# Mutating an antibody Fv against rice sulfhydryl oxidase 1

The starting design is an antibody Fv modelled against a largely helical surface on the ERV/ALR sulfhydryl oxidase domain of sulfhydryl oxidase 1 from Oryza sativa subsp. japonica. All structures and effects on binding described here come from computation rather than experiment.

Target sequence: SKSETRGFSCGLWVLMHSLTVRIGDGESQSTFTSICDFIHNFFICEECRKHFYEMCSSVSAPFRTARELSLWLWSTHNKVNMRLMKEEKDMGTGDPLFPKVTW

Starting design: VH: QVQLVESGGGVVQPGRSLRLSCAASGFTFRYASMHWVRQAPGKGLEWVAVIRGGDDKKYSVDSVKGRFTISRDNSKNTLFLQMNSLRAEDTAVYYCAKLEVSDFGGLSIAVWGQGTTVTVSS VL: QSVLTQPPSVSAAPGQKVTISCSGSSSNIGRYDVSWYQQLPGTAPKLLIYDNNERPSGIPDRFSGSKSGTSTTLGITGLQTGDEADYYCGTLEGPDYVWVFGGGTKLTVL

Numbering is sequential along each chain and follows no antibody scheme. Binder residues are labelled VH or VL, and residues without a chain label belong to the target.

In CDR-H1, VH Tyr31 lies against Phe32, Cys36, Tyr53, Cys56 and Ser57 and hydrogen bonds to Asp37, which also pairs with VH Arg30. VH Thr28 bonds to the target backbone, and VH Ser33 to Glu54. CDR-H3 lays hydrophobic side chains over His51, Glu54, Met55 and Met82. VH Arg52 pairs with Glu46 near Lys50, while VL Arg31 and VL Asp33 form salt bridges with Glu47 and Lys86, respectively.

Each variant is built from and compared with the parent, the best design so far.

## VH Leu99Arg

VH Leu99, in CDR-H3, rests against Glu54. With arginine in its place, the variant ranks worse.

Arginine keeps the packing and adds a salt bridge to Glu54, but VH Thr28 loses its hold on Ser57 and VH Tyr31 parts from Tyr53. The disturbance to CDR-H1 may outweigh the new charge pair.

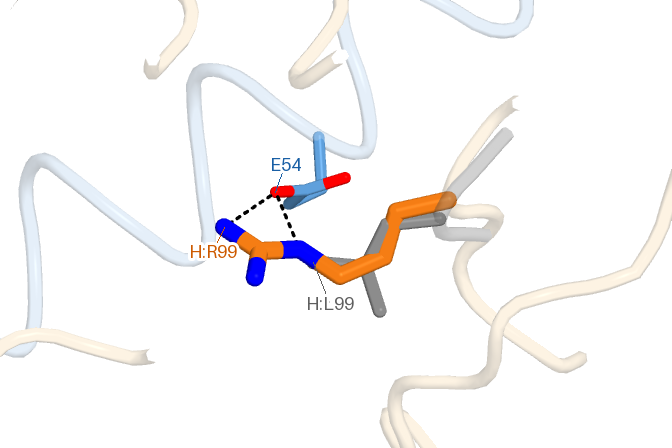
VH Leu99Arg beside Glu54, with the old side chain in gray, the new one in orange and the target in blue. These views use one predicted model apiece and draw its polar contacts as dashes; the discussion ignores those that don't recur across predictions.

## VH Asp103Val

VH Asp103, also in CDR-H3, only grazes Lys79 and Met82. Changing it to valine is expected to reduce affinity.

Valine packs against both residues, yet the backbone bond from VH Ser33 to Glu54, the contact of VH Leu107 with His51 and the salt bridge from VL Asp33 to Lys86 disappear. Closer local packing apparently costs fit elsewhere.

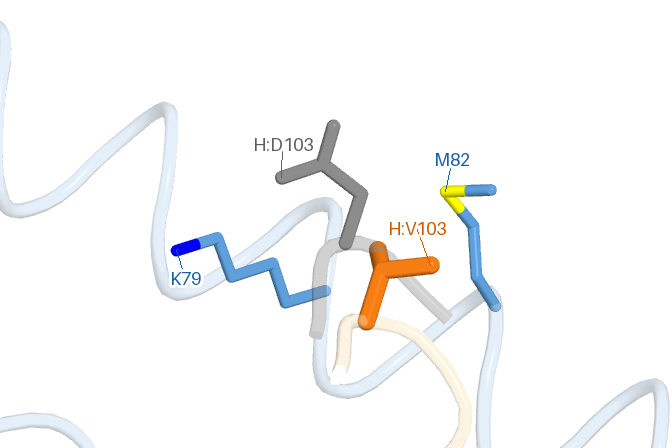
VH Asp103Val with target Lys79 and Met82.

## VH Leu99Asp

Aspartate now replaces the VH Leu99 side chain that lies against Glu54. This variant ranks worse than the parent.

Packing gives way to a close approach of negative charges, and VH Phe104 loses Met82. Repulsion is a likely cost. Since arginine also fares poorly, the position seems better served by uncharged leucine than by either charge.

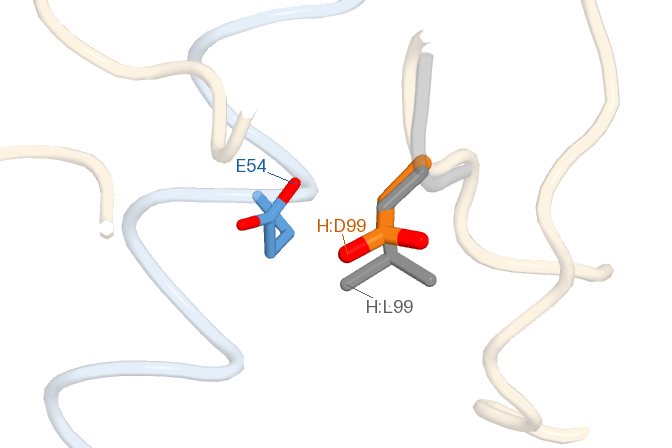
VH Leu99Asp with target Glu54.

## VH Thr28Ser, VH Gly53Lys and VL Tyr97Thr

VH Thr28 makes backbone hydrogen bonds with Ser57 and Val59, VH Gly53 in CDR-H2 skims Tyr53 and Glu54, and VL Tyr97 in CDR-L3 leans on Lys50 and Glu54. Mutated together, they give a variant that ranks far worse.

No reliable binding pose emerges. Crowding by the new lysine or loss of the aromatic ring could contribute, but the mutations cannot be judged separately.

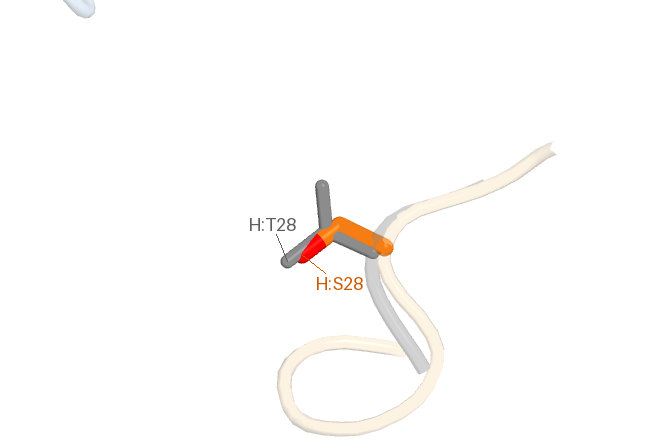
VH Thr28Ser, with the old binder superimposed on the new pose and no target residue near enough to draw.

## VH Tyr31Val, VH Lys98His and VH Leu99Asn

VH Tyr31 occupies the patch around Phe32 and Tyr53, VH Lys98 hydrogen bonds to Ser57, and VH Leu99 contacts Glu54. Their joint replacement is expected to reduce affinity sharply.

The Fv cannot be placed with confidence. Valine is probably too small to stand in for the tyrosine ring, although either CDR-H3 mutation may share the blame.

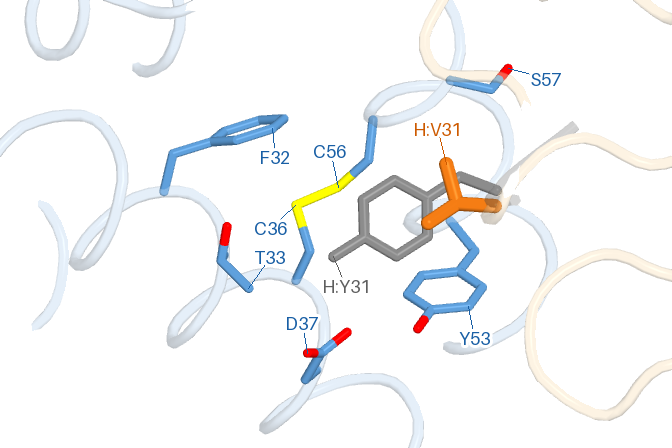
VH Tyr31Val with target Phe32, Thr33, Cys36, Asp37, Tyr53, Cys56 and Ser57.

## VH Tyr31Lys

Here VH Tyr31 changes alone, exchanging its ring and its hydrogen bond to Asp37 for a flexible, positive side chain. The result ranks far worse.

The pose is too uncertain to assign contacts, but this single mutation shows how much the position matters. Lysine presumably suits the largely nonpolar patch poorly, even with Asp37 nearby.

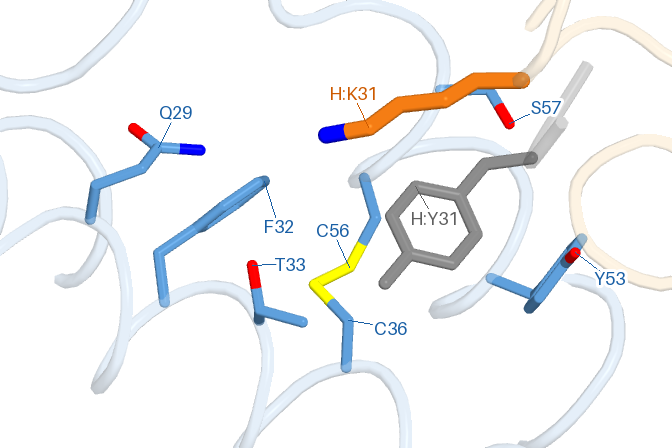
VH Tyr31Lys with target Gln29, Phe32, Thr33, Cys36, Tyr53, Cys56 and Ser57.

## VH Tyr31Trp

Tryptophan puts a larger aromatic group where VH Tyr31 meets Phe32, Tyr53 and their neighbors. It is expected to reduce affinity greatly.

The new ring keeps the old partners, reaches Thr33 and adds a hydrogen bond to Tyr53. However, VH Thr28 loses its backbone pairing with Ser57 and Val59, suggesting that the extra bulk displaces the loop.

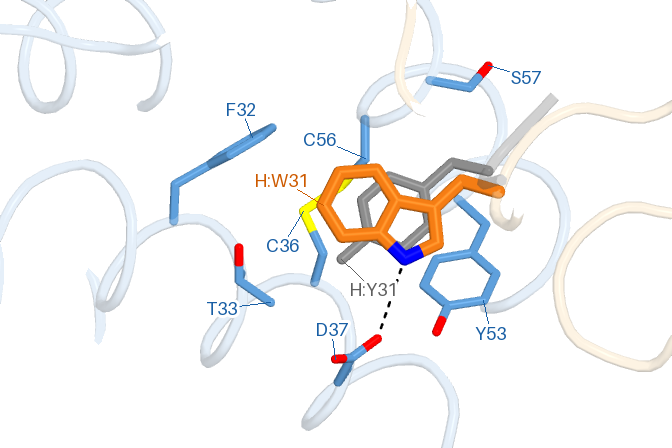
VH Tyr31Trp with target Phe32, Thr33, Cys36, Asp37, Tyr53, Cys56 and Ser57.

## VL Tyr97Phe

VL Tyr97 lies against Lys50 and Glu54, and phenylalanine removes only its hydroxyl. The variant ranks slightly better and becomes the parent.

The ring retains both contacts, while VL Tyr32 gains a hydrogen bond to Glu47. The hydroxyl appears dispensable, and the small benefit may reflect a subtle resettling of VL.

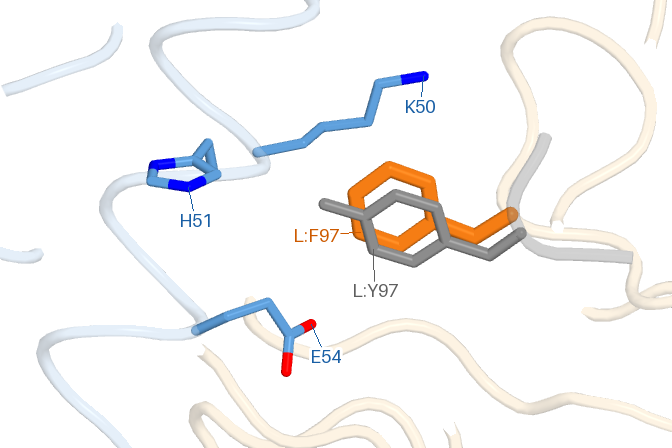
VL Tyr97Phe with target Lys50, His51 and Glu54.

## VH Arg52Glu, VH Lys58Thr and VL Asp96Leu

In the parent, VH Arg52 of CDR-H2 presses against Lys50, which is also positive. VH Lys58 has no lasting target contact, and VL Asp96 just brushes Lys50. The combination is expected to enhance affinity, and all three mutations are carried forward.

VH Glu52 keeps the packing and forms a salt bridge with Lys50, whereas the other new side chains gain no contacts. VL Phe97 shifts from Glu54 to Glu47, and VL Pro95 loses its backbone bond to Lys50. Relief of charge repulsion is a plausible explanation, though this variant does not isolate it.

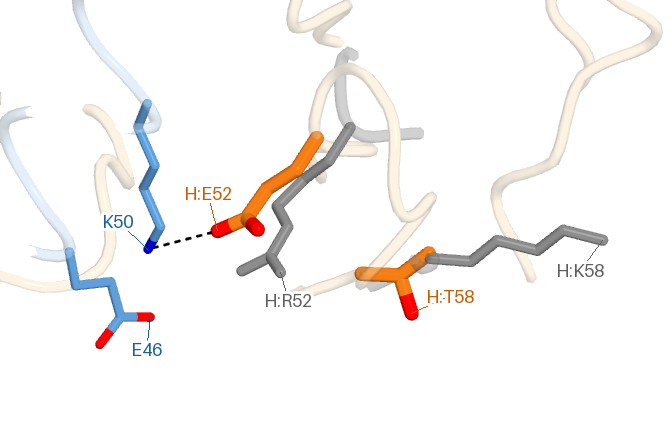
VH Arg52Glu and VH Lys58Thr with target Glu46 and Lys50.

## VH Ser102Asp

VH Ser102, in CDR-H3, sits at the edge of contact with Lys79. With aspartate there, the variant ranks about the same, and the parent is retained.

The acid remains at the fringe without pairing with Lys79. VL Asp33 gains a salt bridge to Arg83 as VH Phe104 loses Met82, changes that may offset each other.

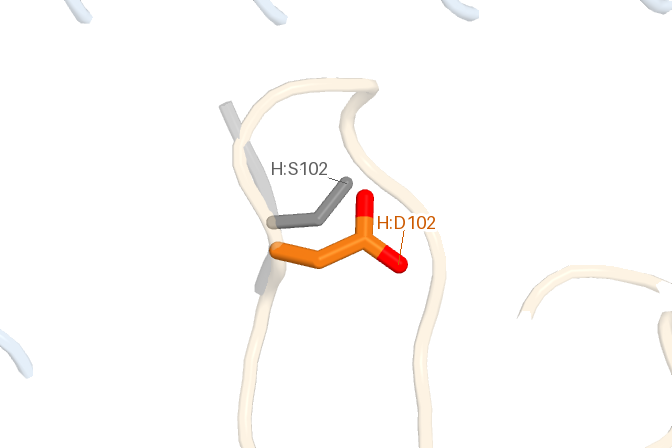
VH Ser102Asp, with no target residue near enough to draw.

## VH Glu100Ser, VH Ile109Met and VL Val98Pro

VH Glu100 and VH Ile109 in CDR-H3 and VL Val98 in CDR-L3 all lack steady target contacts. Replacing them leaves predicted affinity essentially unchanged, so the parent stays.

None of the new residues engages the target. The salt bridges of VH Arg30 and VL Arg31 vanish, as does the contact of VH Leu107 with Glu54, and it is unclear why these losses cost so little.

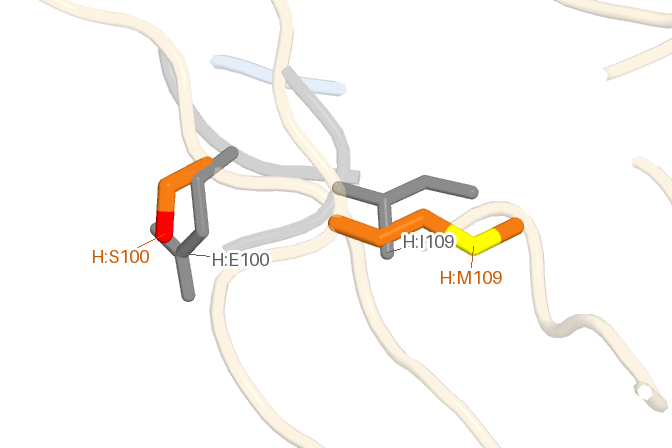
VH Glu100Ser and VH Ile109Met, with no target residue near enough to draw.

## VH Tyr31Trp in the current parent

VH Tyr31 still occupies its original patch and bonds to Asp37. In this background, tryptophan ranks worse.

It again adds contact with Thr33 and a hydrogen bond to Tyr53, while VH Thr28 loses its bonds to Val59 and its packing against Ser57. The recurrence supports the inference that a larger ring compromises the neighboring backbone contacts.

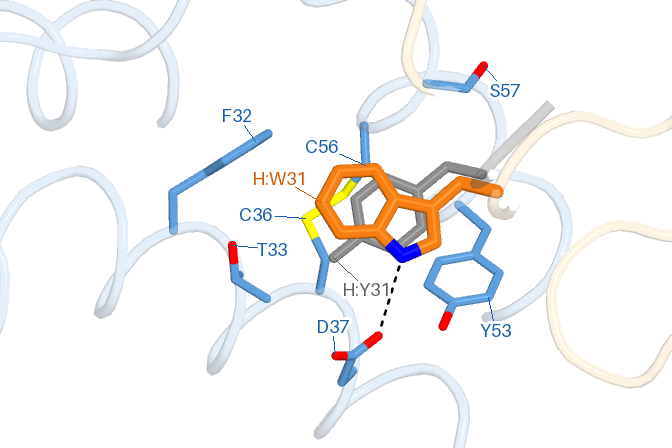
VH Tyr31Trp among target Phe32, Thr33, Cys36, Asp37, Tyr53, Cys56 and Ser57.

## VH Asp55Leu

VH Asp55, in CDR-H2, makes only glancing contact with His40. The leucine variant ranks level with the parent and is not kept.

Leucine finds no stable partner on the target, so its hydrophobic surface probably has little to offer at this peripheral site.

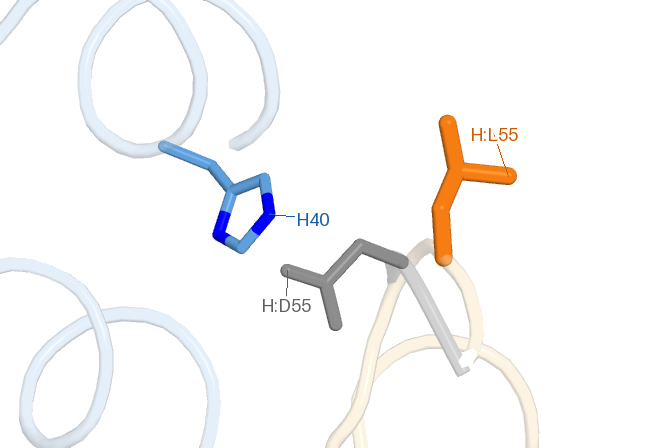
VH Asp55Leu with target His40.

## VH Glu52Arg, VL Leu96Asn and VL Phe97Tyr

All three sites border Lys50: VH Glu52 pairs with it, VL Leu96 grazes it, and VL Phe97 rests on it and on Glu47. These mutations, two of them reversions, are expected to reduce affinity.

VH Arg52 bridges to Glu46 but again places positive charge beside Lys50. VL Tyr97 contacts Lys50 and Glu54 and bonds to the His51 backbone, while VL Asn96 stays marginal. Renewed repulsion fits the outcome, although the VL mutations may contribute.

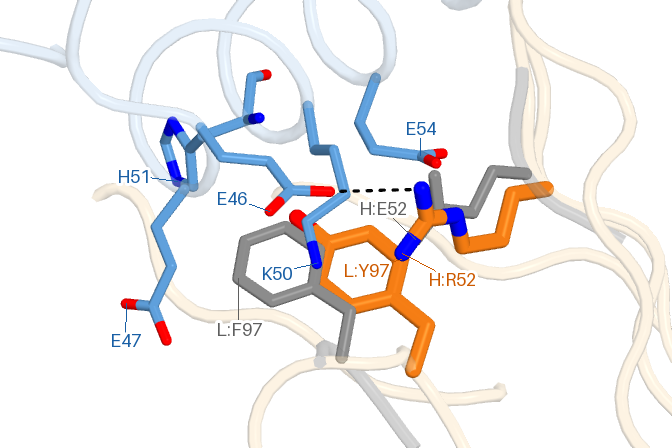
VL Phe97Tyr and VH Glu52Arg with target Glu46, Glu47, Lys50, His51 and Glu54.

## VH Val101Trp, VH Asp103Glu and VL Pro95Gln

VH Val101 sits against Glu54 and Met55. VH Asp103 lightly touches Lys79 and Met82, as VL Pro95 does Glu47 and Lys50. The combined variant ranks far worse.

VH Trp101 keeps Met55 but leaves Glu54 for His51, Lys79 and Arg83. VH Glu103 remains marginal, and VL Gln95 makes no steady contact. Losses at VH Tyr31, VH Leu99 and VH Gly105 suggest that the bulky ring pries at the interface, but its effect is not isolated.

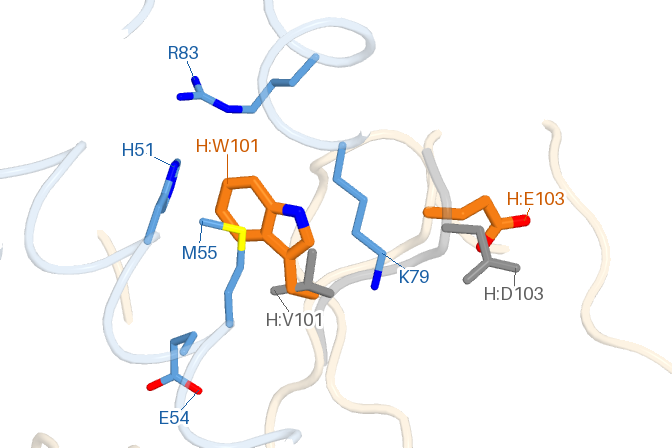
VH Val101Trp and VH Asp103Glu with target His51, Glu54, Met55, Lys79 and Arg83.

## VH Ser102Glu

Glutamate brings a longer acidic side chain to the spot where VH Ser102 skims Lys79. Predicted affinity hardly changes, and serine stays.

Like aspartate, glutamate forms no salt bridge with Lys79. Shifts elsewhere may balance out, with VH Glu100 gaining a hydrogen bond to Ser58 and VH Tyr31 losing its bond to Asp37.

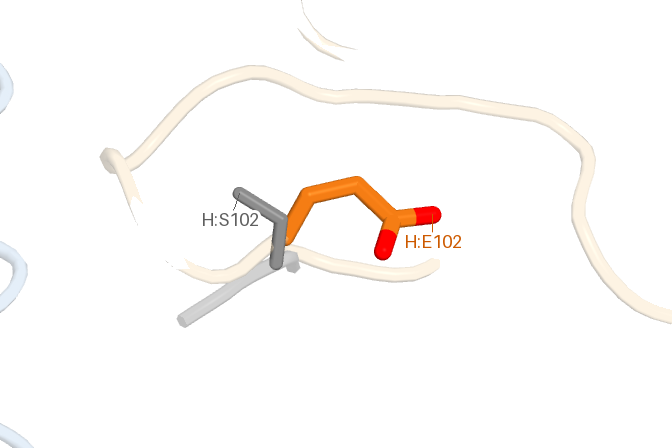
VH Ser102Glu, with no target residue near enough to draw.

## VH Glu52Gln

VH Glu52 forms a salt bridge with Lys50, and glutamine has a similar shape without the charge. The variant ranks about the same, so glutamate remains.

Glutamine packs against Lys50 and hydrogen bonds to it, while VH Asp55 takes over the salt bridge. A negative charge at VH position 52 thus seems optional, at least with another acid nearby.

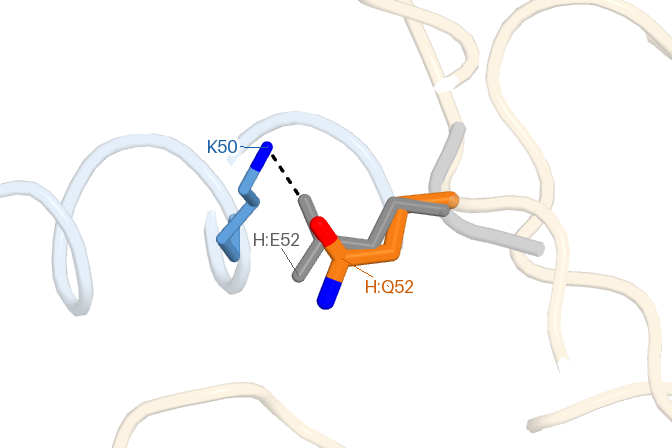
VH Glu52Gln with target Lys50.

## VH Val101Ile

Isoleucine enlarges VH Val101, which contacts Glu54 and Met55, by a single carbon. No appreciable change in affinity is expected, and the parent stands.

The side chain now reaches His51 too, but VH Lys98 loses Ser57 and VL Tyr32 loses Glu47. The site appears to tolerate modest growth without net benefit.

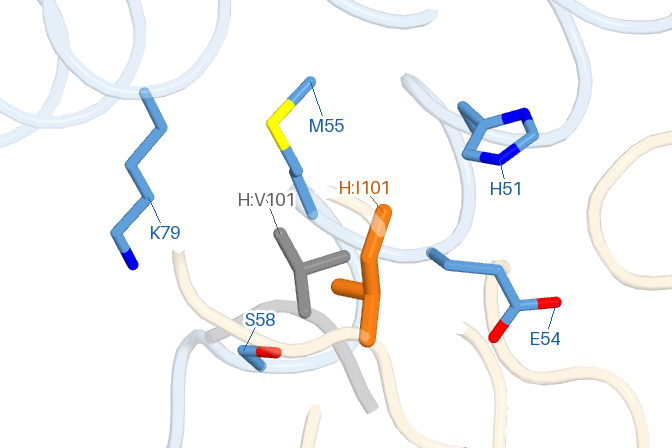
VH Val101Ile with target His51, Glu54, Met55, Ser58 and Lys79.

## VL Val98Pro

VL Val98 has no persistent target contact, and this time proline replaces it with no accompanying mutation. The variant ranks slightly better and is adopted.

Proline does not engage the target either. VH Glu100 gains a hydrogen bond to Ser58, while VH Leu107 loses Glu54 and both VL Arg31 and VL Tyr32 lose bonds to Glu47. These contacts do not explain the gain, which might come from proline restricting the shape of CDR-L3.

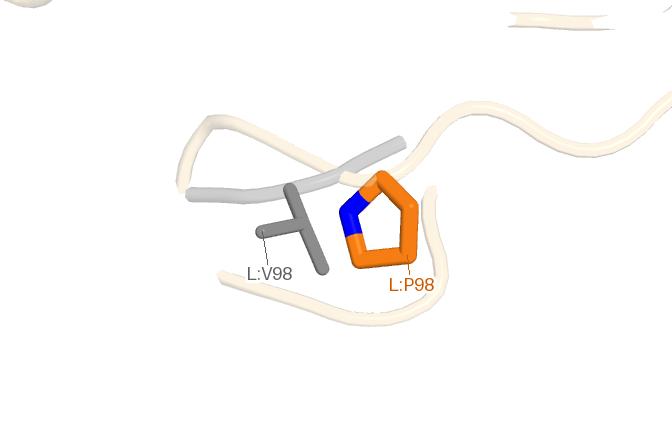
VL Val98Pro, with no target residue near enough to draw.

## The resulting design and what the target favors

The best design carries VH Arg52Glu, VH Lys58Thr, VL Asp96Leu, VL Tyr97Phe and VL Val98Pro. It ranks far better than the start, and its interface is predicted with confidence.

Final design: VH: QVQLVESGGGVVQPGRSLRLSCAASGFTFRYASMHWVRQAPGKGLEWVAVIEGGDDKTYSVDSVKGRFTISRDNSKNTLFLQMNSLRAEDTAVYYCAKLEVSDFGGLSIAVWGQGTTVTVSS VL: QSVLTQPPSVSAAPGQKVTISCSGSSSNIGRYDVSWYQQLPGTAPKLLIYDNNERPSGIPDRFSGSKSGTSTTLGITGLQTGDEADYYCGTLEGPLFPWVFGGGTKLTVL

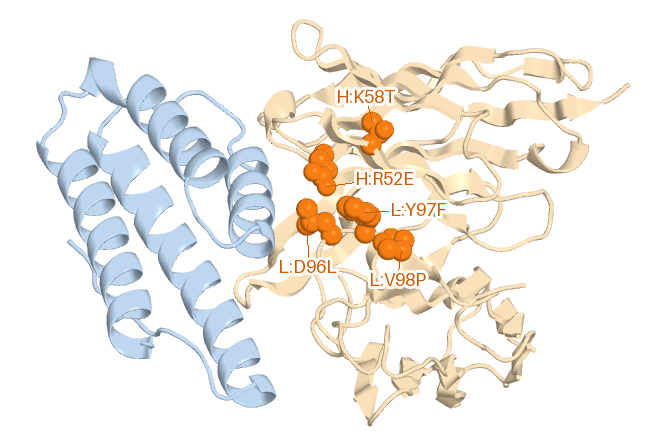
The final complex, with the target in pale blue, the binder in pale orange and side chains that differ from the start as orange spheres.

The predictions favor an undisturbed CDR-H1: tyrosine at VH position 31 against the patch around Phe32 and Tyr53, VH Thr28 paired with the backbone of Ser57 and Val59, and VH Ser33 bonded to Glu54. In CDR-H3, they favor moderately sized nonpolar side chains, leucine at VH position 99 and valine or isoleucine at VH position 101, over His51, Glu54 and Met55. VH Phe104 on Met82 and VL Asp33 paired with Lys86 extend the interface.

Beside Lys50, glutamate or glutamine suits VH position 52. Phenylalanine at VL position 97 and proline at VL position 98 each bring a slight predicted advantage, although it is VL Pro95 and VL Leu96 that finally rest on Glu47 and Lys50.

The predictions argue against lysine or tryptophan at VH position 31 and either charge at VH position 99. Less certainly, they disfavor arginine at VH position 52 and a bulky ring at VH position 101. They also discourage adding a local contact, as valine does at VH position 103, at the expense of established contacts elsewhere.